Engineer: The target is a bacterial ASCH domain-containing protein. What is its binding site like?

Analyst: It is a patch of aromatic and sulfur-containing side chains, spread over helices and loops and bordered by acidic residues. All structures and binding effects here come from a computer model, not from measurement.

Engineer: Here is the target sequence: MKALSIQPFYATMIAMGCKWIELRSWKTDYRGWILICASTARNKFERTSLMNGHAIAIAELADIRKYNDETDRADAFLYDDETFEGYSWIFNRVIPIVPFPVKGKLHLFEVERELDDLEAIDIDYDTKQYDVDVATWWKENGFIENLDIFGEE

And here is the starting minibinder, 69 residues long: MTAEEIIAEIERSGITSTEQQQAFLILKIRRFRREQYRTPESPEEARARIRQANREVARAMRVLEERAQ

Modelled complex:
């Protein structure tokens, strides 16, 4: 299936249902499910406390449109003092999965998995329920060492 | 919650590394969403609320990154 590699912080935001616009300078005619991959950790924090080097979710790519500064900046997590020219990739659904190792590549790339090969994490896909359970699940299953950063509390 | 409130809380915590600050910001996003979960809302209203939280977190991240330079 098609996959996209994203820096660990932003990939986590997508998997948690907090980010549904990804910015890229390029586009595709493909629409449908894509594998969201957290890229290789760049530092100790990313290695111990964020998902990294793994596929962590699937997201339904519903649309790609020209970036619109009036509607897309906040949803894409773009800083107020930054400019961007390119495309907004719009996700309308995200399903966290049992993570598996993926070596990321540039652009949209292929992973030798199909939707039927993937296991959804047993959590509510509603954005209200989603972010309560996913980080706990990652910690309990040995994917991250530090849950306190994602806060019970 | 505002970017200023987020920054003030990080400063009170004594967290100075950029990586630990990013972790703290994820924690704030999760807590903010949990607090909002208690209120019935449409999917559209939820997106708008998350969008506003994202704006404030992004502003806080930018300020903290600039201070770390």
């Amino acid at each position: 299936m098609k996959a996209l590699s994203i820096q660990p912080f932003y990939a986590t935001m997508i998997a948690m249902g907090c980010k549904w616009i990804e910015l890229r300078s390029w586009k595709t005619d493909y629409r449908g499910w894509i594998l969201i991959c957290a890229s290789t950790a760049r530092n100790k924090f990313e290695r111990t406390s964020l998902m990294n080097g793994h596929a962590i979710a699937i997201a339904e790519l519903a649309d790609i449109r020209k970036y619109n500064d009036e509607t897309d900046r906040a949803d894409a997590f773009l800083y107020d003092d930054e400019t961007f020219e390119g495309y907004s990739w719009i996700f309308n659904r995200v399903i966290p999965i049992v993570p598996f190792p993926v070596k990321g590549k540039l652009h949209l790339f292929e992973v030798e998995r199909e939707l039927d090969d993937l296991e959804a994490i047993d959590i509510d896909y509603d954005t209200k329920q989603y972010d309560v359970d996913v980080a706990t699940w990652w910690k309990e299953n040995g994917f991250i060492e530090n849950l306190d950063i994602f806060g019970e509390e | 919650m505002t970017a200023e409130e987020i920054i003030a809380e990080i400063e009170r915590s004594g967290i100075t590394s950029t990586e630990q600050q990013q972790a703290f910001l994820i924690l704030k996003i999760r807590r903010f969403r949990r607090e909002q979960y208690r209120t019935p809302e449409s999917p559209e209203e939820a997106r708008a609320r998350i969008r506003q939280a994202n704006r404030e977190v992004a502003r806080a991240m930018r300020v903290l990154e600039e201070r770390a330079q």

How do they meet?

Analyst: The binder's second helix lies against target Phe9, Met13, Met16, Cys18 and Phe150. Its third helix runs along target Trp20, Phe77 and Tyr79, with salt bridges to target Asp80 and Asp81. This design is the current lead until a variant outranks it.

Engineer: The first round makes three substitutions in the binder: Ile26Asn, Arg33Asn and Ala46Leu. What happens?

Analyst: The variant ranks lower, and its placement is uncertain. Ile26 normally rests against target Phe9, Met16 and Phe150, while Arg33 hydrogen-bonds to the backbone of target Met16 and Gly17. Ala46 has no consistent contact. Polar asparagine probably suits the greasy surroundings of position 26 poorly, though the effects cannot be separated.

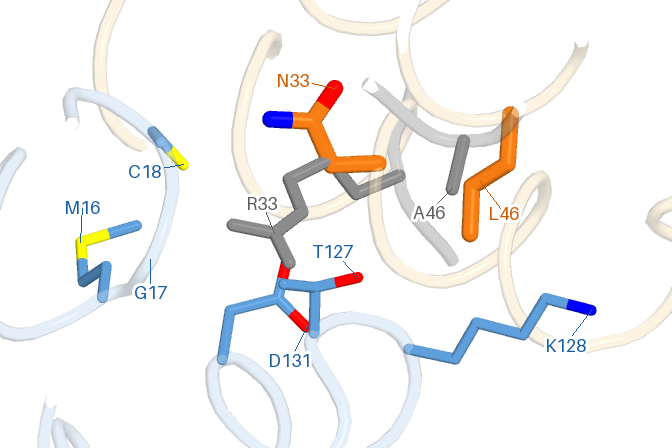
Arg33Asn and Ala46Leu are overlaid on the earlier pose, with old side chains gray, new ones orange, and target residues, including Met16, Cys18 and Lys128, blue. Only one of the repeated predictions is pictured each time, with dashes for its possible hydrogen bonds; the text goes by what most predictions agree on, which may be fewer bonds.

Engineer: What about Arg30Leu, Arg33Asn and Asn54Met?

Analyst: That set is predicted to be damaging. In the current lead, Arg30 only grazes the target, and Asn54 sits against target Phe77. The variant has no reliable pose, so losing Arg33's backbone hydrogen bonds is just one possible cause.

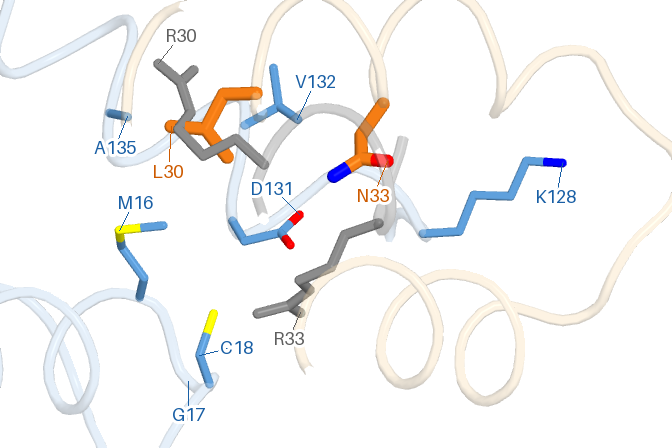
Arg30Leu and Arg33Asn are shown with target Met16, Cys18 and Asp131.

Engineer: And Ile50Val, Arg55Glu and Val57Met, all in the third helix?

Analyst: They rank lower, with no trustworthy placement. The original residues touch target Trp20, Ala74 and Phe77, respectively. Glutamate at 55 may be repelled by the acidic stretch around target Asp75, but the two size changes could also matter.

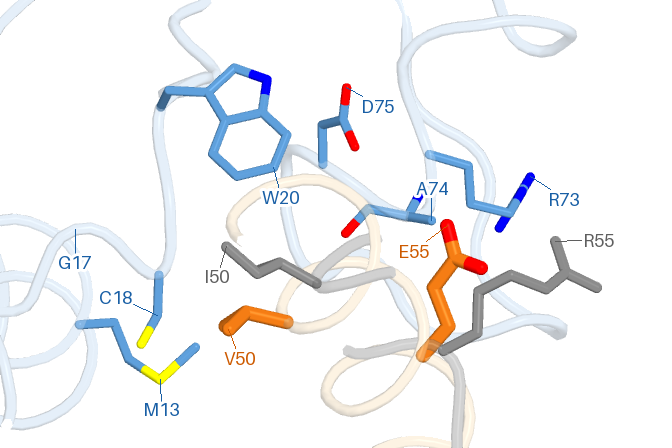
Ile50Val and Arg55Glu are overlaid on the earlier pose near target Trp20, Ala74 and Asp75.

Engineer: How do Arg33Ile, Ile50Leu and Ala58Thr fare?

Analyst: This variant ranks far higher and becomes the current lead. Ile33 gives up arginine's backbone hydrogen bonds, keeps target Cys18 and adds target Tyr130. Leu50 reaches target Cys18 as well as Trp20, and Thr58 reaches target Tyr79 as well as Phe77. The binder shifts, bringing Leu25 onto target Phe9 and taking Val57 off target Phe77. Better nonpolar packing plausibly explains the gain, but no single substitution can claim it.

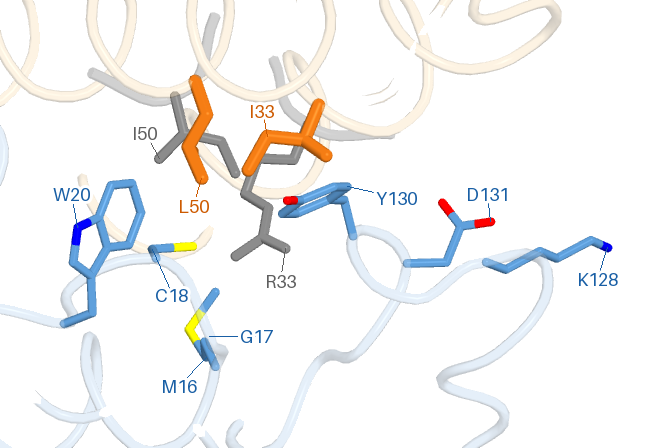
Arg33Ile and Ile50Leu are shown with target Cys18, Trp20 and Tyr130.

Engineer: On that background, what do Leu27Val, Leu50Phe and Glu65Ser do?

Analyst: They are predicted to be damaging. Position 27 trades target Phe150 for Asp148, Phe50 only brushes target Trp20, and Ser65 loses glutamate's hydrogen bond and packing with target Tyr79. The shorter side chains at 27 and 65 seem unable to reach their aromatic partners.

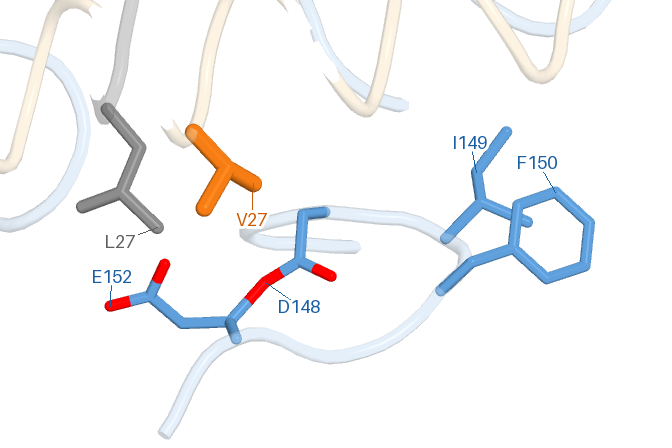
Leu27Val is shown with target Asp148, Ile149 and Phe150.

Engineer: Next come Phe24Arg, Arg34Gly and Thr58Lys.

Analyst: The result ranks far lower and cannot be placed reliably. Phe24 has no stable contact in the current lead, but Arg34 forms a salt bridge with target Asp131, and Thr58 fits against target Phe77 and Tyr79. Glycine cannot make that bridge and tends to loosen helices, while lysine may crowd the two rings.

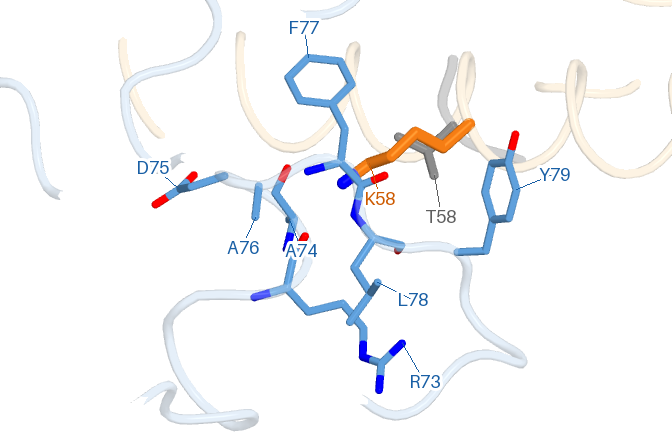
Thr58Lys is overlaid on the earlier pose beside target Phe77 and Tyr79.

Engineer: What of Arg30Trp, Leu50Trp and Asn54Val?

Analyst: Together they are predicted to be severely damaging. Hydrogen bonds from Arg30 and Asn54 to the target backbone, at Asp131 and Cys18, disappear. Trp30 touches target Ala135 instead, while Trp50 and Val54 keep their predecessors' packing partners. Thr58 also leaves target Phe77. The added nonpolar surface apparently cannot replace what is lost.

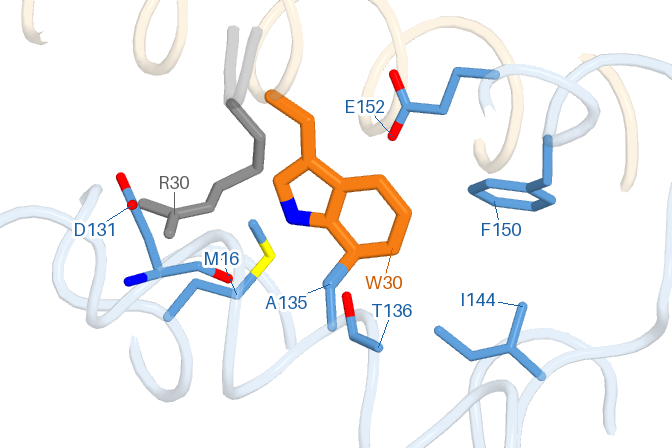
Arg30Trp is shown with target Met16, Asp131 and Ala135.

Engineer: And Ile15Trp, Phe24Trp and Arg30Asp?

Analyst: That combination ranks far lower, and its pose is unresolved. Ile15, in a binder loop, only skims target Ile149, and Phe24 lacks a regular partner, so neither has much contact to lose. Aspartate at 30 would replace a hydrogen-bond donor with a negative charge near target Asp131 and Asp133, a plausible source of repulsion.

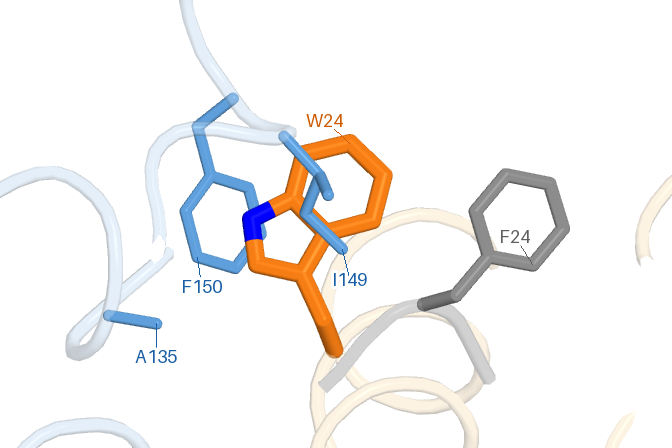
Phe24Trp is overlaid on the earlier pose near target Ala135, Ile149 and Phe150.

Engineer: What does Leu25Trp do alone, in the second helix?

Analyst: It ranks lower. Leucine lies against target Phe9, whereas tryptophan finds no lasting contact. The binder moves, Ile26 loses target Thr12, and Asn54 loses its hydrogen bond to target Cys18. The large indole ring probably does not fit where leucine does.

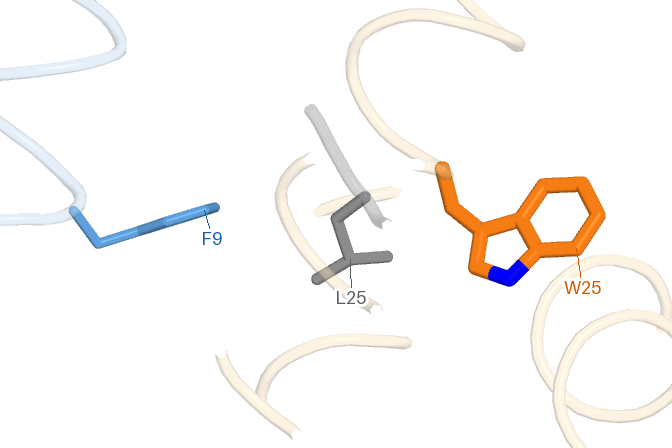
Leu25Trp is shown with target Phe9.

Engineer: How about Leu25Tyr, Arg30Glu and Arg62His?

Analyst: They are predicted to be very damaging, and no dependable pose emerges. Leu25's contact with target Phe9, Arg30's backbone hydrogen bond and Arg62's salt bridge to target Asp81 are all at stake. Removing two positive charges and adding a negative one likely suits this acidic border badly.

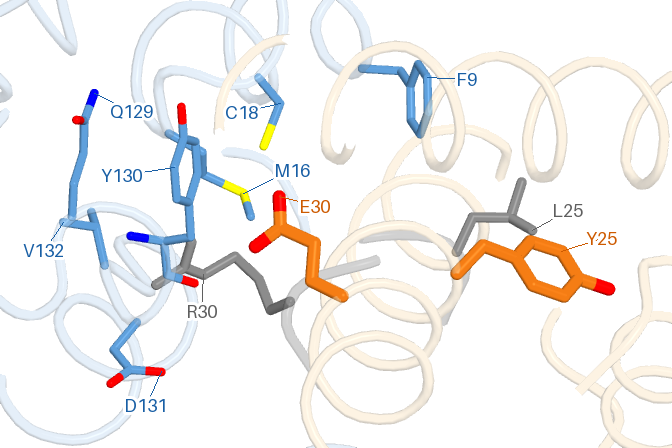
Arg30Glu and Leu25Tyr are overlaid on the earlier pose near target Phe9, Met16 and Asp131.

Engineer: The next round combines Gln20Ala, Asn54Phe and Met61Leu.

Analyst: It ranks far lower, with the new contacts uncertain. Gln20 is marginal in the current lead, while Met61 nestles among target Phe9, Tyr10 and Tyr79. Phenylalanine cannot make Asn54's hydrogen bond to the target backbone, and branched leucine may fit those rings differently from flexible methionine. Either could contribute.

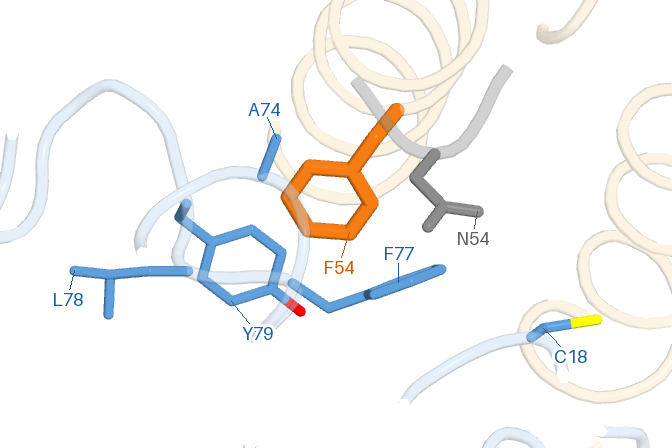
Asn54Phe is shown with target Cys18, Ala74 and Phe77.

Engineer: What does Ile29Leu do alone, in the second helix?

Analyst: It is predicted to be strongly advantageous and joins the current lead. Isoleucine touches target Met13, whereas leucine meets target Cys18 and Phe77. Ile26 takes over target Met13, and Arg30 gains a hydrogen bond to the backbone of target Met16, although Asn54 loses its bond to target Cys18. The two side chains are the same size, so the benefit probably comes from shape: leucine branches farther from the backbone, and it also favors helices.

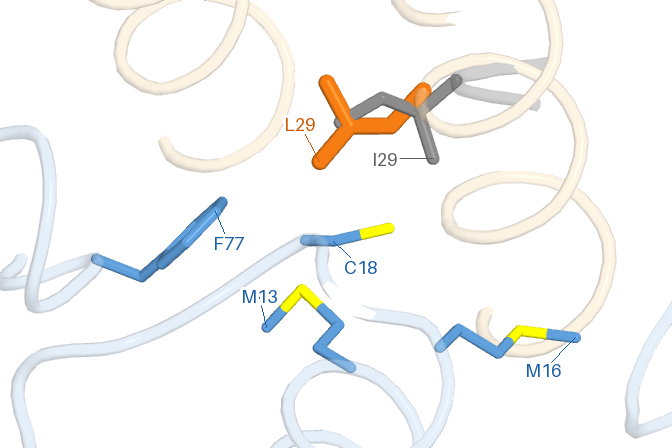
Ile29Leu is shown with target Met13, Met16, Cys18 and Phe77.

Engineer: And Tyr37Leu, farther along that helix?

Analyst: It is predicted to be tolerated, ranking about level, so Tyr37 stays. Leucine drops the contact with target Thr127, while Arg31 gains a salt bridge to target Glu153. The tyrosine contact appears dispensable.

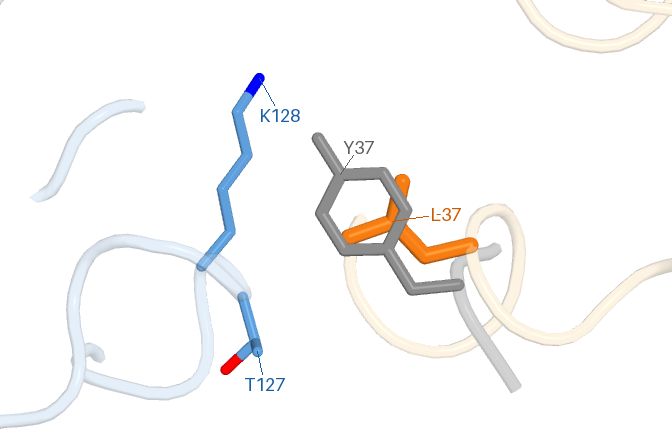
Tyr37Leu is shown with target Thr127 and Lys128.

Engineer: What follows from Ile15Asp, Arg55Leu and Met61Trp?

Analyst: The variant ranks far lower. Asp15 loses isoleucine's contact with target Ile149, and Leu55 keeps target Ala74 but forfeits a salt bridge to target Asp80. Trp61 adds target Phe45 and Glu46 to its partners, yet the binder shifts and Gln22 leaves target Phe9. A bulkier residue may gain local contacts while unsettling the wider fit.

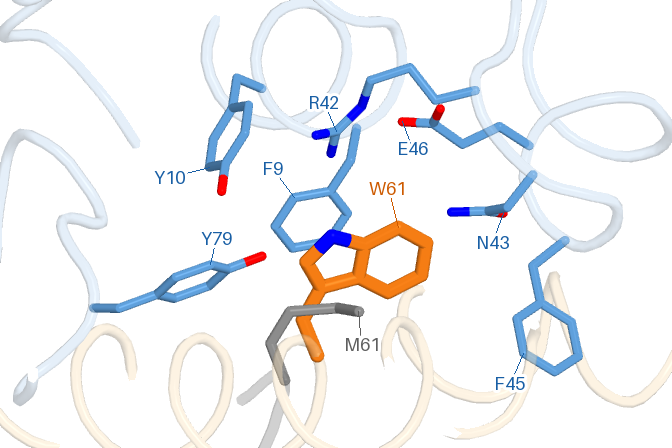
Met61Trp is shown with target Phe9, Phe45, Glu46 and Tyr79.

Engineer: How about Ser13Arg, Ala23Thr and Leu50Ile?

Analyst: This set ranks higher and is carried forward. In the first helix, Arg13 forms a salt bridge with target Glu153, where serine has no partner. Thr23 keeps alanine's contact with target Phe150 and hydrogen-bonds to both the backbone and side chain of target Ser49. Position 50, isoleucine again, loses target Trp20. The new polar contacts plausibly outweigh that loss, though their shares are unknown.

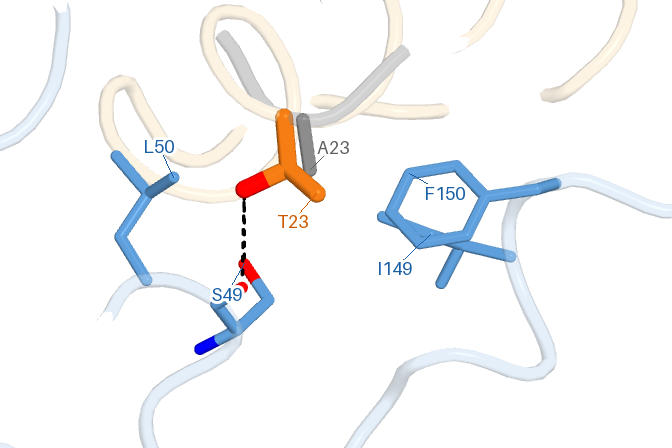
Ala23Thr is shown with target Ser49, Leu50, Ile149 and Phe150.

Engineer: What happens with Arg31Asn?

Analyst: The ranking hardly moves, and the current lead keeps Arg31. The shorter asparagine no longer touches target Glu153, but Arg13 gains a hydrogen bond to the backbone of target Phe150. The lost contact is either minor or compensated.

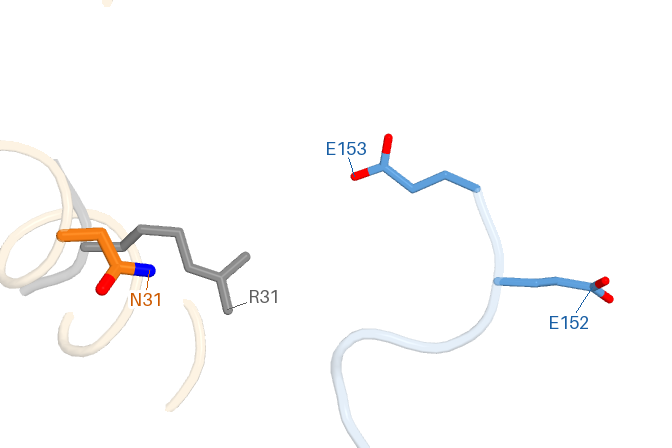
Arg31Asn is shown with target Glu152 and Glu153.

Engineer: And Thr23Leu?

Analyst: Leucine is predicted to be tolerated, with no real change, so Thr23 remains. The hydrogen bonds to target Ser49 give way to packing against target Ile149. This suggests those bonds are not essential, and that a nonpolar contact can serve about equally.

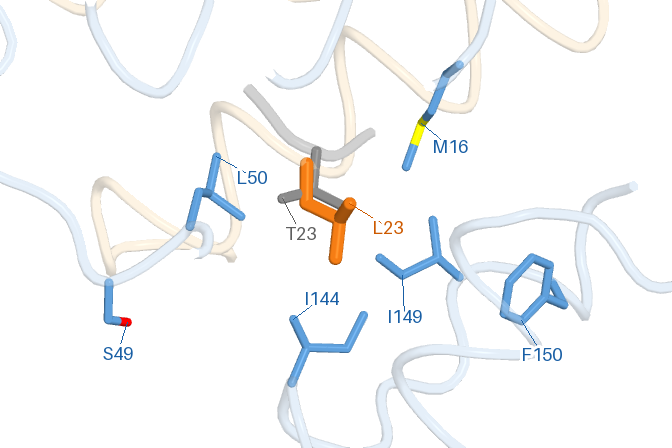
Thr23Leu is shown with target Ser49, Ile149 and Phe150.

Engineer: What about Met61Val, in the third helix?

Analyst: It ranks about the same and is not adopted. Valine retains target Phe9 and Tyr79 and adds target Phe45, which binder Gln22 and Leu64 now also reach. A smaller nonpolar residue seems sufficient, and the contacts do not explain why the additions bring no gain.

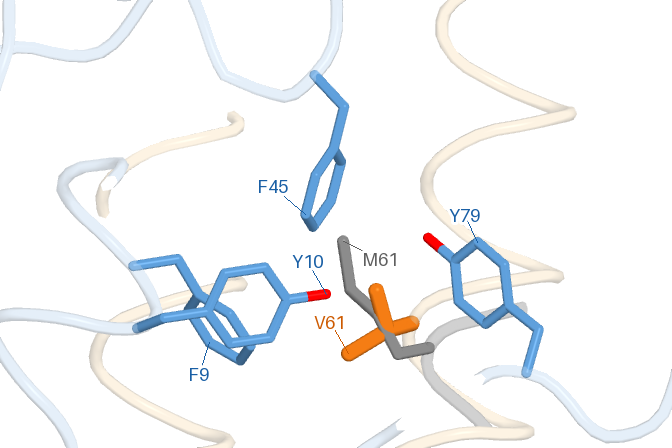
Met61Val is shown with target Phe9, Tyr10, Phe45 and Tyr79.

Engineer: Which design ranks highest overall?

Analyst: The current lead, which differs from the start by Ser13Arg, Ala23Thr, Ile29Leu, Arg33Ile and Ala58Thr. It ranks far higher than the start, and its interface is predicted with confidence. Its sequence is: MTAEEIIAEIERRGITSTEQQQTFLILKLRRFIREQYRTPESPEEARARIRQANREVTRAMRVLEERAQ

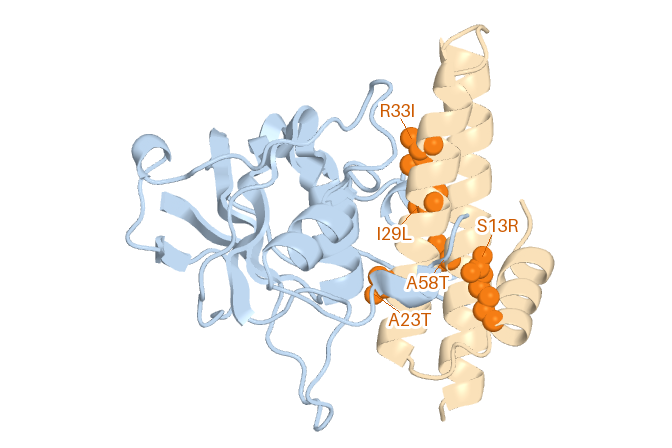
The whole final complex is shown with the target pale blue, the binder pale orange, and side chains that differ from the start as orange spheres.

Engineer: So what does this target want from a binder?

Analyst: The predictions favor medium-sized aliphatic side chains along the second helix: Leu25, Ile26, Leu27, Leu29 and Ile33 cover target Phe9, Met13, Met16, Cys18, Phe77 and Phe150. The leucines at 25 and 29 have the clearest support, from single substitutions. On the third helix, compact Thr58 and a modest nonpolar residue at 61 suit the surface around target Tyr79, to which Glu65 hydrogen-bonds.

Around that core they favor positive charge, with binder arginines at 13, 55, 59 and 62 pairing with target Glu153, Asp80 and Asp81. Binder positions 23, 31 and 37 allow some latitude.

They disfavor tryptophan at binder position 25. With less certainty, because those substitutions come in groups, they also disfavor a polar residue at 26, acids at 15, 30 or 55, lysine at 58, tryptophan at 61, and nonpolar replacements for Arg30 or Asn54.